Client: My target is a TfoX N-terminal domain-containing protein from Mucilaginibacter: MVNEALLNRIREALMDVSPIYEKRMFGGICFMVDDKLCICVNKEEALFRINPDDFEEALEMDGVRPMQQQKRIAKGYVFVHEDALNDKREFDNWINKALEYNKVAKASKKKKA

The starting binder is a nanobody: QVQLVESGGGSVQAGGSLRLSCAASGNTDDVDAYGWFRQAPGKEREGVAALFTEVPVTYYADSVKGRFTVSLDNAKNTVYLQMNSLKPEDTALYYCAAALNVGWDKGLSESEYNYWGQGTQVTVSA

How does it sit?

Consultant: All structures and outcomes here are computed predictions, not experimental measurements. Numbering runs sequentially along each chain, without an antibody scheme.

The binder surrounds the target loop carrying F26 and G27. Binder D32 in CDR1 and N101 and V102 in CDR3 hydrogen-bond to its backbone, while binder F52, V55 and W104 pack against the F26 ring. In CDR2, E54 forms a salt bridge with target K23, and V57, T58 and Y59 lie along the target stretch from M67 to R72. This is our initial working design.

Client: Binder T58 hydrogen-bonds to target R72, and D105 has no steady contact. How would binding shift in a trial of T58Q and D105G?

Consultant: It would probably not shift. Q58 only grazes target Q70 and R72, and G105 brushes Q69. Binder E54 gains a salt bridge to target K109, perhaps offsetting the lost hydrogen bond. Substitutions carry forward only when the prediction improves, so these are dropped.

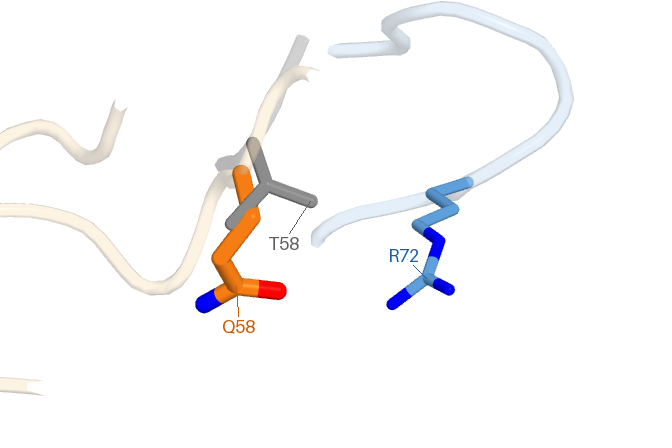
T58Q beside target R72, with the old side chain gray, the new one orange and target residues blue. In every panel, a dashed line is a polar contact in that particular model; a bond that most other predictions lack is treated as absent in the text.

Client: Binder Y59 rests against target Q69. Predict the consequence of Y59L, again with D105G.

Consultant: Probably no change in engagement. L59 reaches target Q69 and Q70, and binder E54 again pairs with target K109, but binder V57 leaves target M67. Gains and losses may cancel.

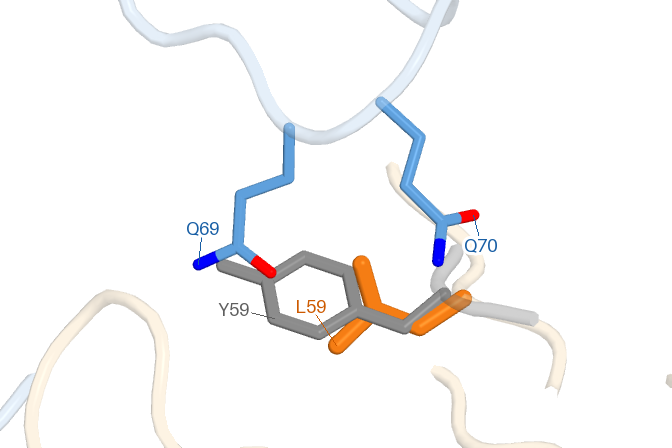
Y59L with target Q69 and Q70.

Client: Assume D30Y and D105G, replacing two aspartates without steady contacts. Is binding predicted to drop?

Consultant: No, it's predicted to stay level. Y30 skims target K23 and G105 skims Q69, while binder N74 gains a hydrogen bond to the target S108 backbone. Both substitutions seem too peripheral to matter here.

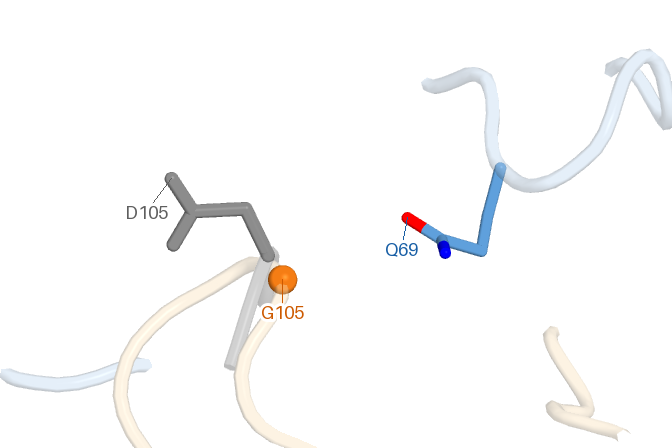
D105G beside target Q69.

Client: Binder D32 touches target M25 and bonds to the F26 backbone, while T58 bonds to target R72. What would D32Y with T58N do?

Consultant: Binding would likely weaken, and no reliable bound arrangement emerges. A bulky tyrosine may not fit where aspartate meets the loop, though T58N could share the blame.

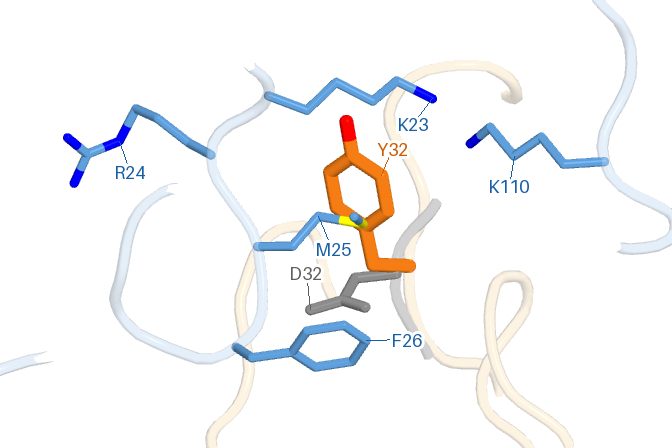
D32Y with target K23, R24, M25, F26 and K110.

Client: Binder V57 packs against target M67 and Q69, G103 grazes target F26 and G27, and G107 has no stable partner. What do you predict for V57T, G103R and G107T?

Consultant: Probably unchanged engagement. T57 loses the valine's packing and R103 stays marginal, but T107 hydrogen-bonds to target Q69, which may compensate.

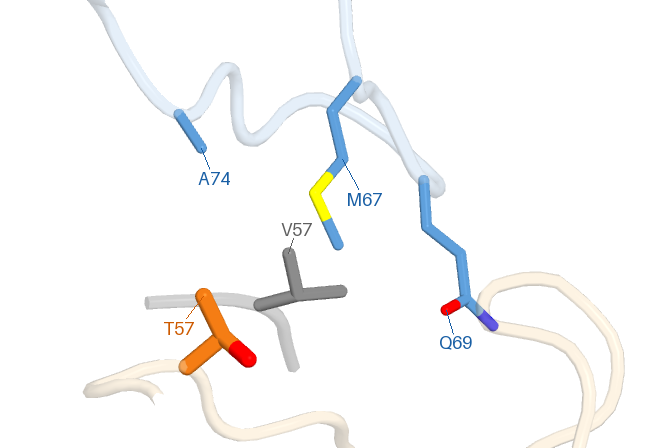
V57T with target M67, Q69 and A74.

Client: Binder V31 brushes target K109, T58 bonds to target R72, and G103 borders the loop. Is binding predicted to drop with V31I, T58S and G103R?

Consultant: No, it's predicted to hold. I31 and R103 remain glancing contacts, and S58 loses the bond to target R72, suggesting that bond is dispensable.

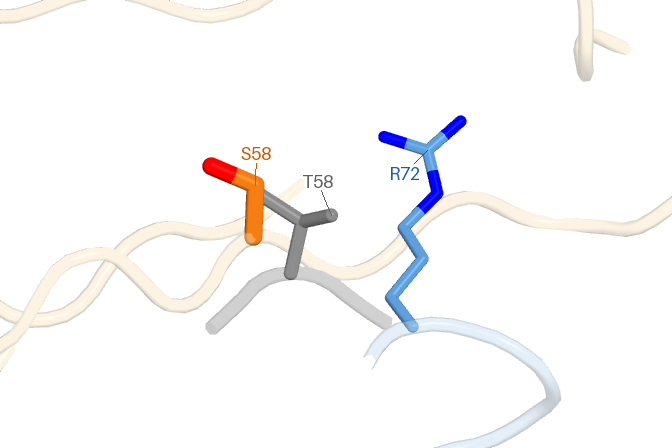
T58S beside target R72.

Client: How would binding shift with Y59F and G103S, where the tyrosine leans on target Q69 and the glycine skims F26 and G27?

Consultant: It would probably stay the same. Both new residues keep the old contacts, so the tyrosine's hydroxyl appears to add little.

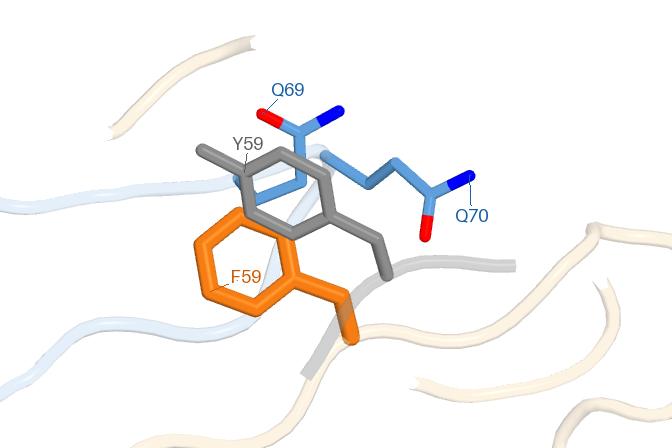
Y59F with target Q69 and Q70.

Client: Predict the effect of T58Q with G103K, replacing the threonine bonded to target R72 and that same glycine.

Consultant: Probably stronger engagement, and both enter the working design. Q58 only brushes target R72, and K103 only brushes F26 and G27, so the contacts don't explain the gain. T58Q made no difference alongside D105G, which hints at the lysine or the pairing, but neither substitution is tested alone.

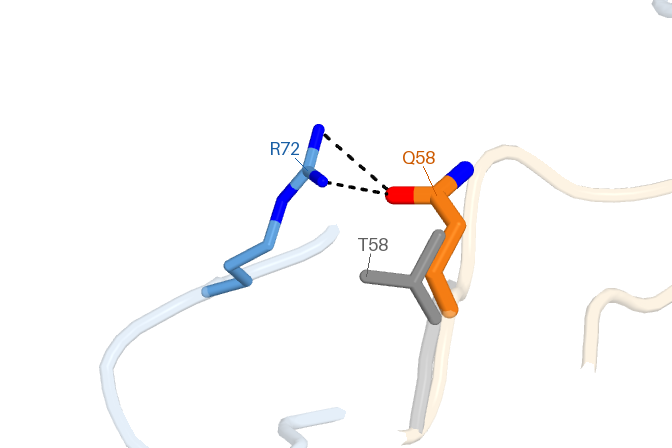
T58Q next to target R72.

Client: Binder N101 packs against target R24, M25 and G27 and hydrogen-bonds to the backbone from M25 to G27, while K103 sits at the loop's edge. Assume N101S and K103R. Is binding predicted to drop?

Consultant: Yes, it's predicted to drop. R103 grazes the loop as lysine does, but S101 loses the hydrogen bonds. Asparagine's amide can both donate and accept them, and the shorter serine probably cannot span the same partners.

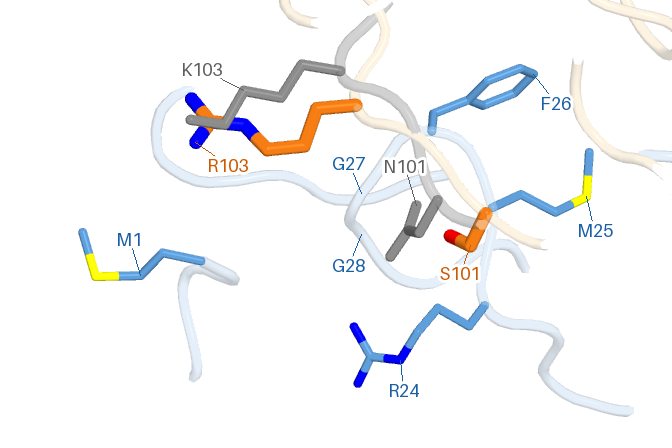
N101S and K103R with target R24 through G28.

Client: Binder D32 holds target M25 and F26, Y59 meets target Q69, and V102 bonds backbone to backbone with target G27. How would binding respond to D32E, Y59V and V102I?

Consultant: It would likely weaken. E32 keeps the aspartate's contacts and V59 reaches target Q69 and Q70, but I102 loses the G27 bond. Binder N101 also lets go of target M25, and binder F52 of target F26. The larger side chains at 32 and 102 may unseat the loop.

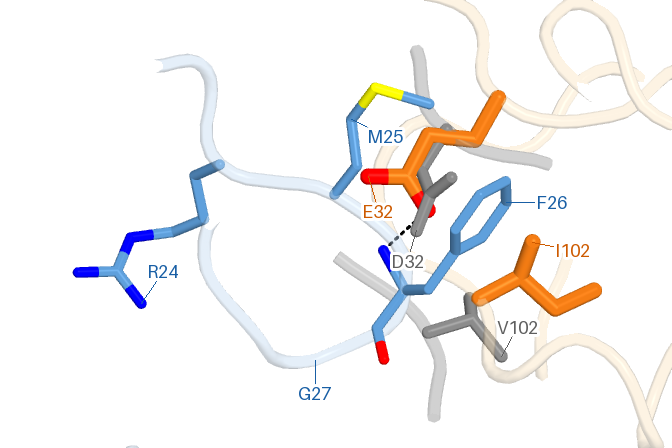
D32E and V102I with target R24 through G27.

Client: Binder F52 touches target F26, V55 touches target F26, M67 and Y77, and Y59 touches target Q69. Your prediction for F52I, V55A and Y59W?

Consultant: Probably weaker engagement, with no dependable placement of the binder. Shrinking two side chains around target F26 plausibly hollows out the hydrophobic center, although the large W59 may also interfere.

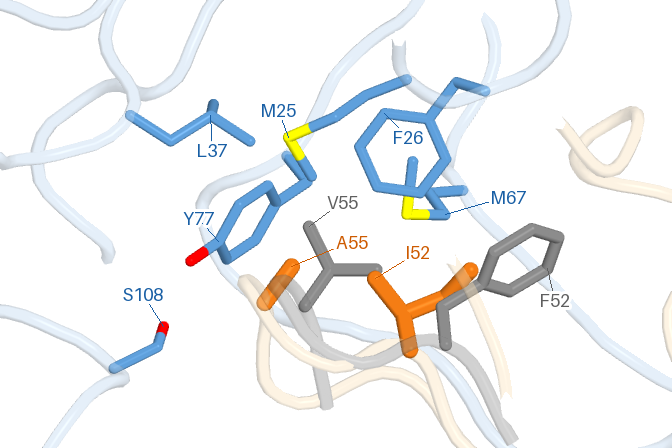
V55A and F52I with target residues including F26, M67 and Y77.

Client: Binder V57 now packs against target M67 and Y59 against Q69, while D105 remains free. Assume V57F, Y59L and D105G. Is binding predicted to drop?

Consultant: No, it's predicted to rise sharply, and all three join the working design. F57 spreads across target Q69, R72 and I73, L59 meets Q69 and Q70, and G105 brushes Q69. New hydrogen bonds involving backbone link binder Q58 to target R72 and binder W104 to target Q68.

Y59L with D105G was neutral on the starting design, so F57 is the likeliest driver, possibly helped by its neighbors. Its broad ring can cover surface that valine cannot reach.

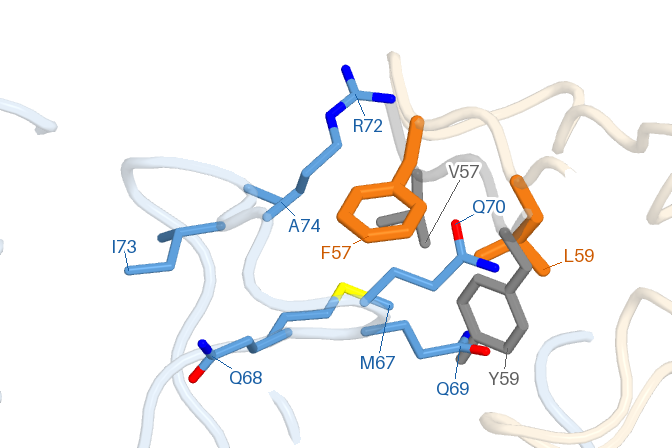
V57F and Y59L with target M67, Q68, Q69, Q70, R72, I73 and A74.

Client: Binder D29 now has a backbone hydrogen bond with target K23, L59 covers target Q69 and Q70, and G105 lies near Q69. How would binding shift with D29W, L59A and G105P?

Consultant: It would likely weaken greatly. W29 adds a backbone bond with target K109 and P105 still grazes Q69, but A59 loses its packing. Binder Y60 loses its bond to target Q70, and binder F52 and N101 lose contacts at the F26 loop. Alanine may be too small, and proline may distort CDR3.

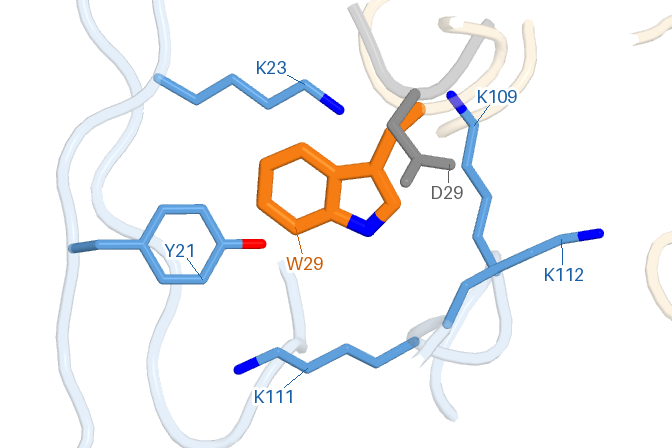
D29W with target Y21, K23, K109, K111 and K112.

Client: Binder E54 pairs with target K23 and touches M25, F57 covers target Q69, R72 and I73, and V102 bonds to target G27. Predict the consequence of E54Y, F57Y and V102P.

Consultant: Probably far weaker engagement, and the binder cannot be placed with confidence. Each is suspect: Y54 removes a charge, Y57 adds a hydroxyl to a packed ring, and P102 has no backbone NH to donate a hydrogen bond.

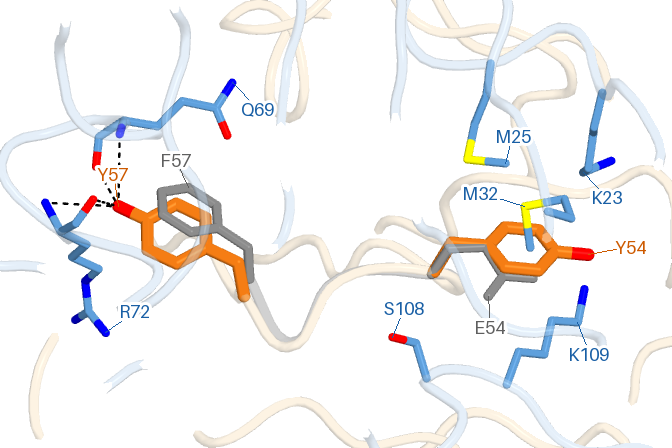
E54Y and F57Y with target residues including K23, M25, Q69 and R72.

Client: Binder V31 now has no steady contact, F57 lies across target Q69, R72 and I73, and N101 grips the loop backbone. Is a drop predicted for V31I, F57L and N101A?

Consultant: Yes, a drop is predicted. I31 gains a backbone bond with target K109, and L57 packs against target M67, R72, I73 and A74. However, A101 merely grazes target R24, and binder V102 loses its bond to target G27. As with serine, losing the amide is a likely cause.

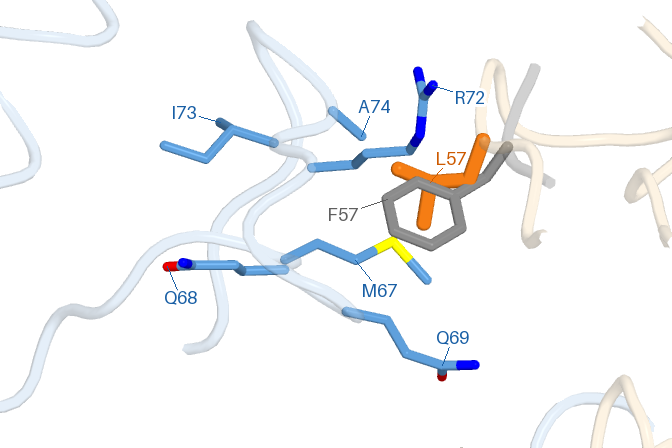
F57L with target residues including M67, R72, I73 and A74.

Client: Binder D29 and E54 both engage target K23, and L100 skims target R24. What would D29Y, E54V and L100E do to binding?

Consultant: It would likely weaken. Y29 reaches target Y21, K109 and K112, and V54 packs broadly, including against target F26 and L37, while E100 finds no partner. Yet the salt bridge from 54 goes, and binder D32 pairs with target K23 instead of bonding to F26. Binder N101 also loses its bond to target M25. Extra packing apparently cannot replace that polar network.

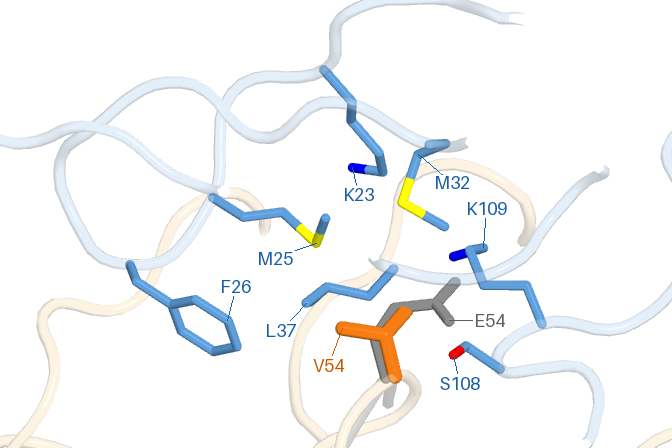
E54V with target residues including K23, M25, F26, L37 and K109.

Client: Binder T28 has no stable contact, D32 holds target M25 and F26, and T53 packs and bonds with target K109. What do you expect from T28Y, D32M and T53S?

Consultant: Probably much weaker engagement. Y28 and S53 make only light contact around target K109. M32 packs against target M25 and F26 without the hydrogen bond, and binder N101 and Q58 lose bonds too. Position 32 may need aspartate's short polar shape, though T53S could contribute.

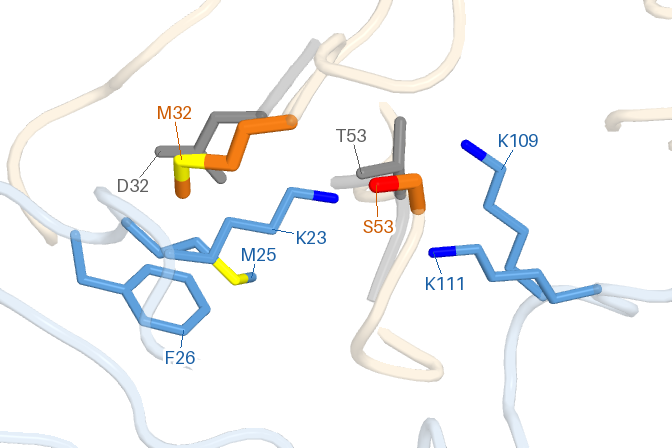
D32M and T53S with target K23, M25, F26, K109 and K111.

Client: Binder L59 touches target Q69 and Q70, L100 grazes target R24, and K103 grazes target M1, F26 and G27. Assume L59Y, L100N and K103P. Is binding predicted to drop?

Consultant: Yes, it's predicted to fall. Y59 keeps only target Q69, while N100 and P103 stay peripheral. Binder V102 loses its bond to target G27, perhaps because the neighboring proline constrains the backbone.

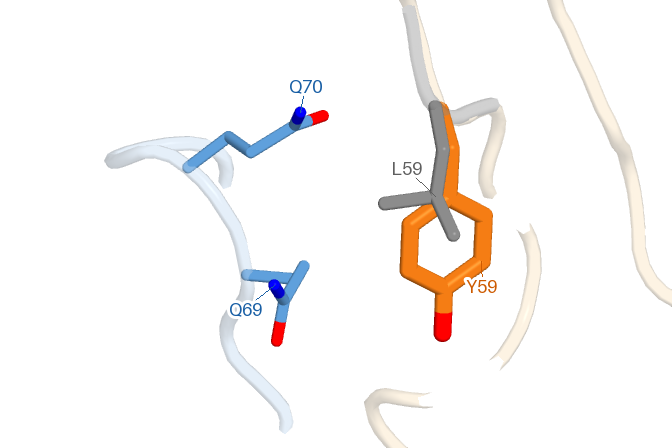
L59Y with target Q69 and Q70.

Client: Binder D30 lacks a steady partner, F52 meets target F26, and V55 nestles among target F26, M67 and Y77. How would binding shift with D30Y, F52Y and V55I?

Consultant: It would probably strengthen, and the working design takes all three. Y52 stays against target F26 and adds a hydrogen bond to Q69. I55 keeps the valine's partners, perhaps filling the space more fully. Y30 only brushes target K23, as in its earlier neutral trial, so the CDR2 pair is the likelier source, though their effects can't be separated.

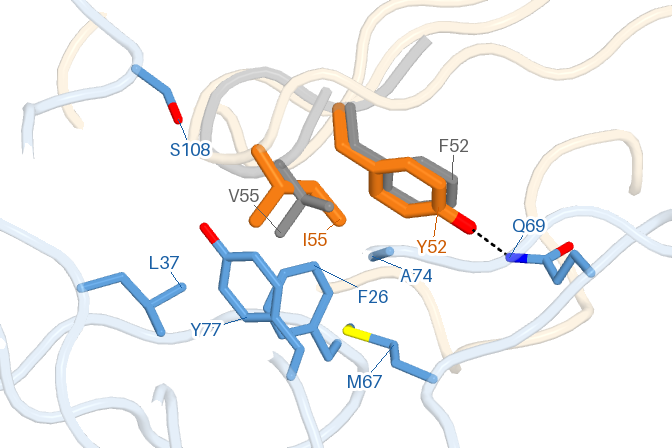
V55I and F52Y with target residues including F26, M67, Q69 and Y77.

Client: Which design is best overall?

Consultant: That one, which is predicted to bind far better than the start, with a confidently modelled interface. It carries D30Y, F52Y, V55I, V57F, T58Q, Y59L, G103K and D105G.

Its sequence is: QVQLVESGGGSVQAGGSLRLSCAASGNTDYVDAYGWFRQAPGKEREGVAALYTEIPFQLYADSVKGRFTVSLDNAKNTVYLQMNSLKPEDTALYYCAAALNVKWGKGLSESEYNYWGQGTQVTVSA

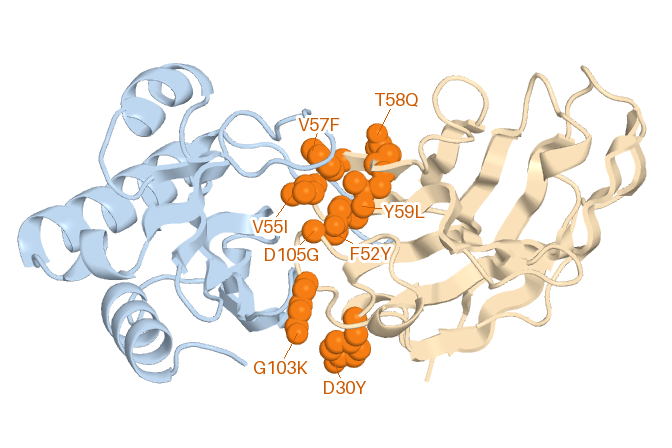
The final complex, with the target pale blue, the binder pale orange and side chains that differ from the start as orange spheres.

Client: So what does this target want from a binder?

Consultant: The predictions favor a precise polar grip on the target backbone from M25 to G28, supplied by binder D32, N101 and the backbone of V102. Beside it, they favor an acidic E54 facing target K23 and K109.

They also favor substantial hydrophobic side chains around target F26: binder Y52, I55 and W104, although W104 is never varied. Along target Q69 to A74, the preferred combination is phenylalanine at binder 57 and leucine at 59, with backbone hydrogen bonds at Q58 and Y60. Binder Y30, K103 and G105 come with improved designs but have no clear contact role.

Since every trial combines substitutions, the cautions are inferences. The predictions disfavor replacing binder D32, E54, N101 or V102, shrinking 52 and 55, cutting 59 down to valine or alanine, and putting proline at 102, 103 or 105. Added packing appears to pay when the hydrogen bonds to the target's F26 loop stay intact.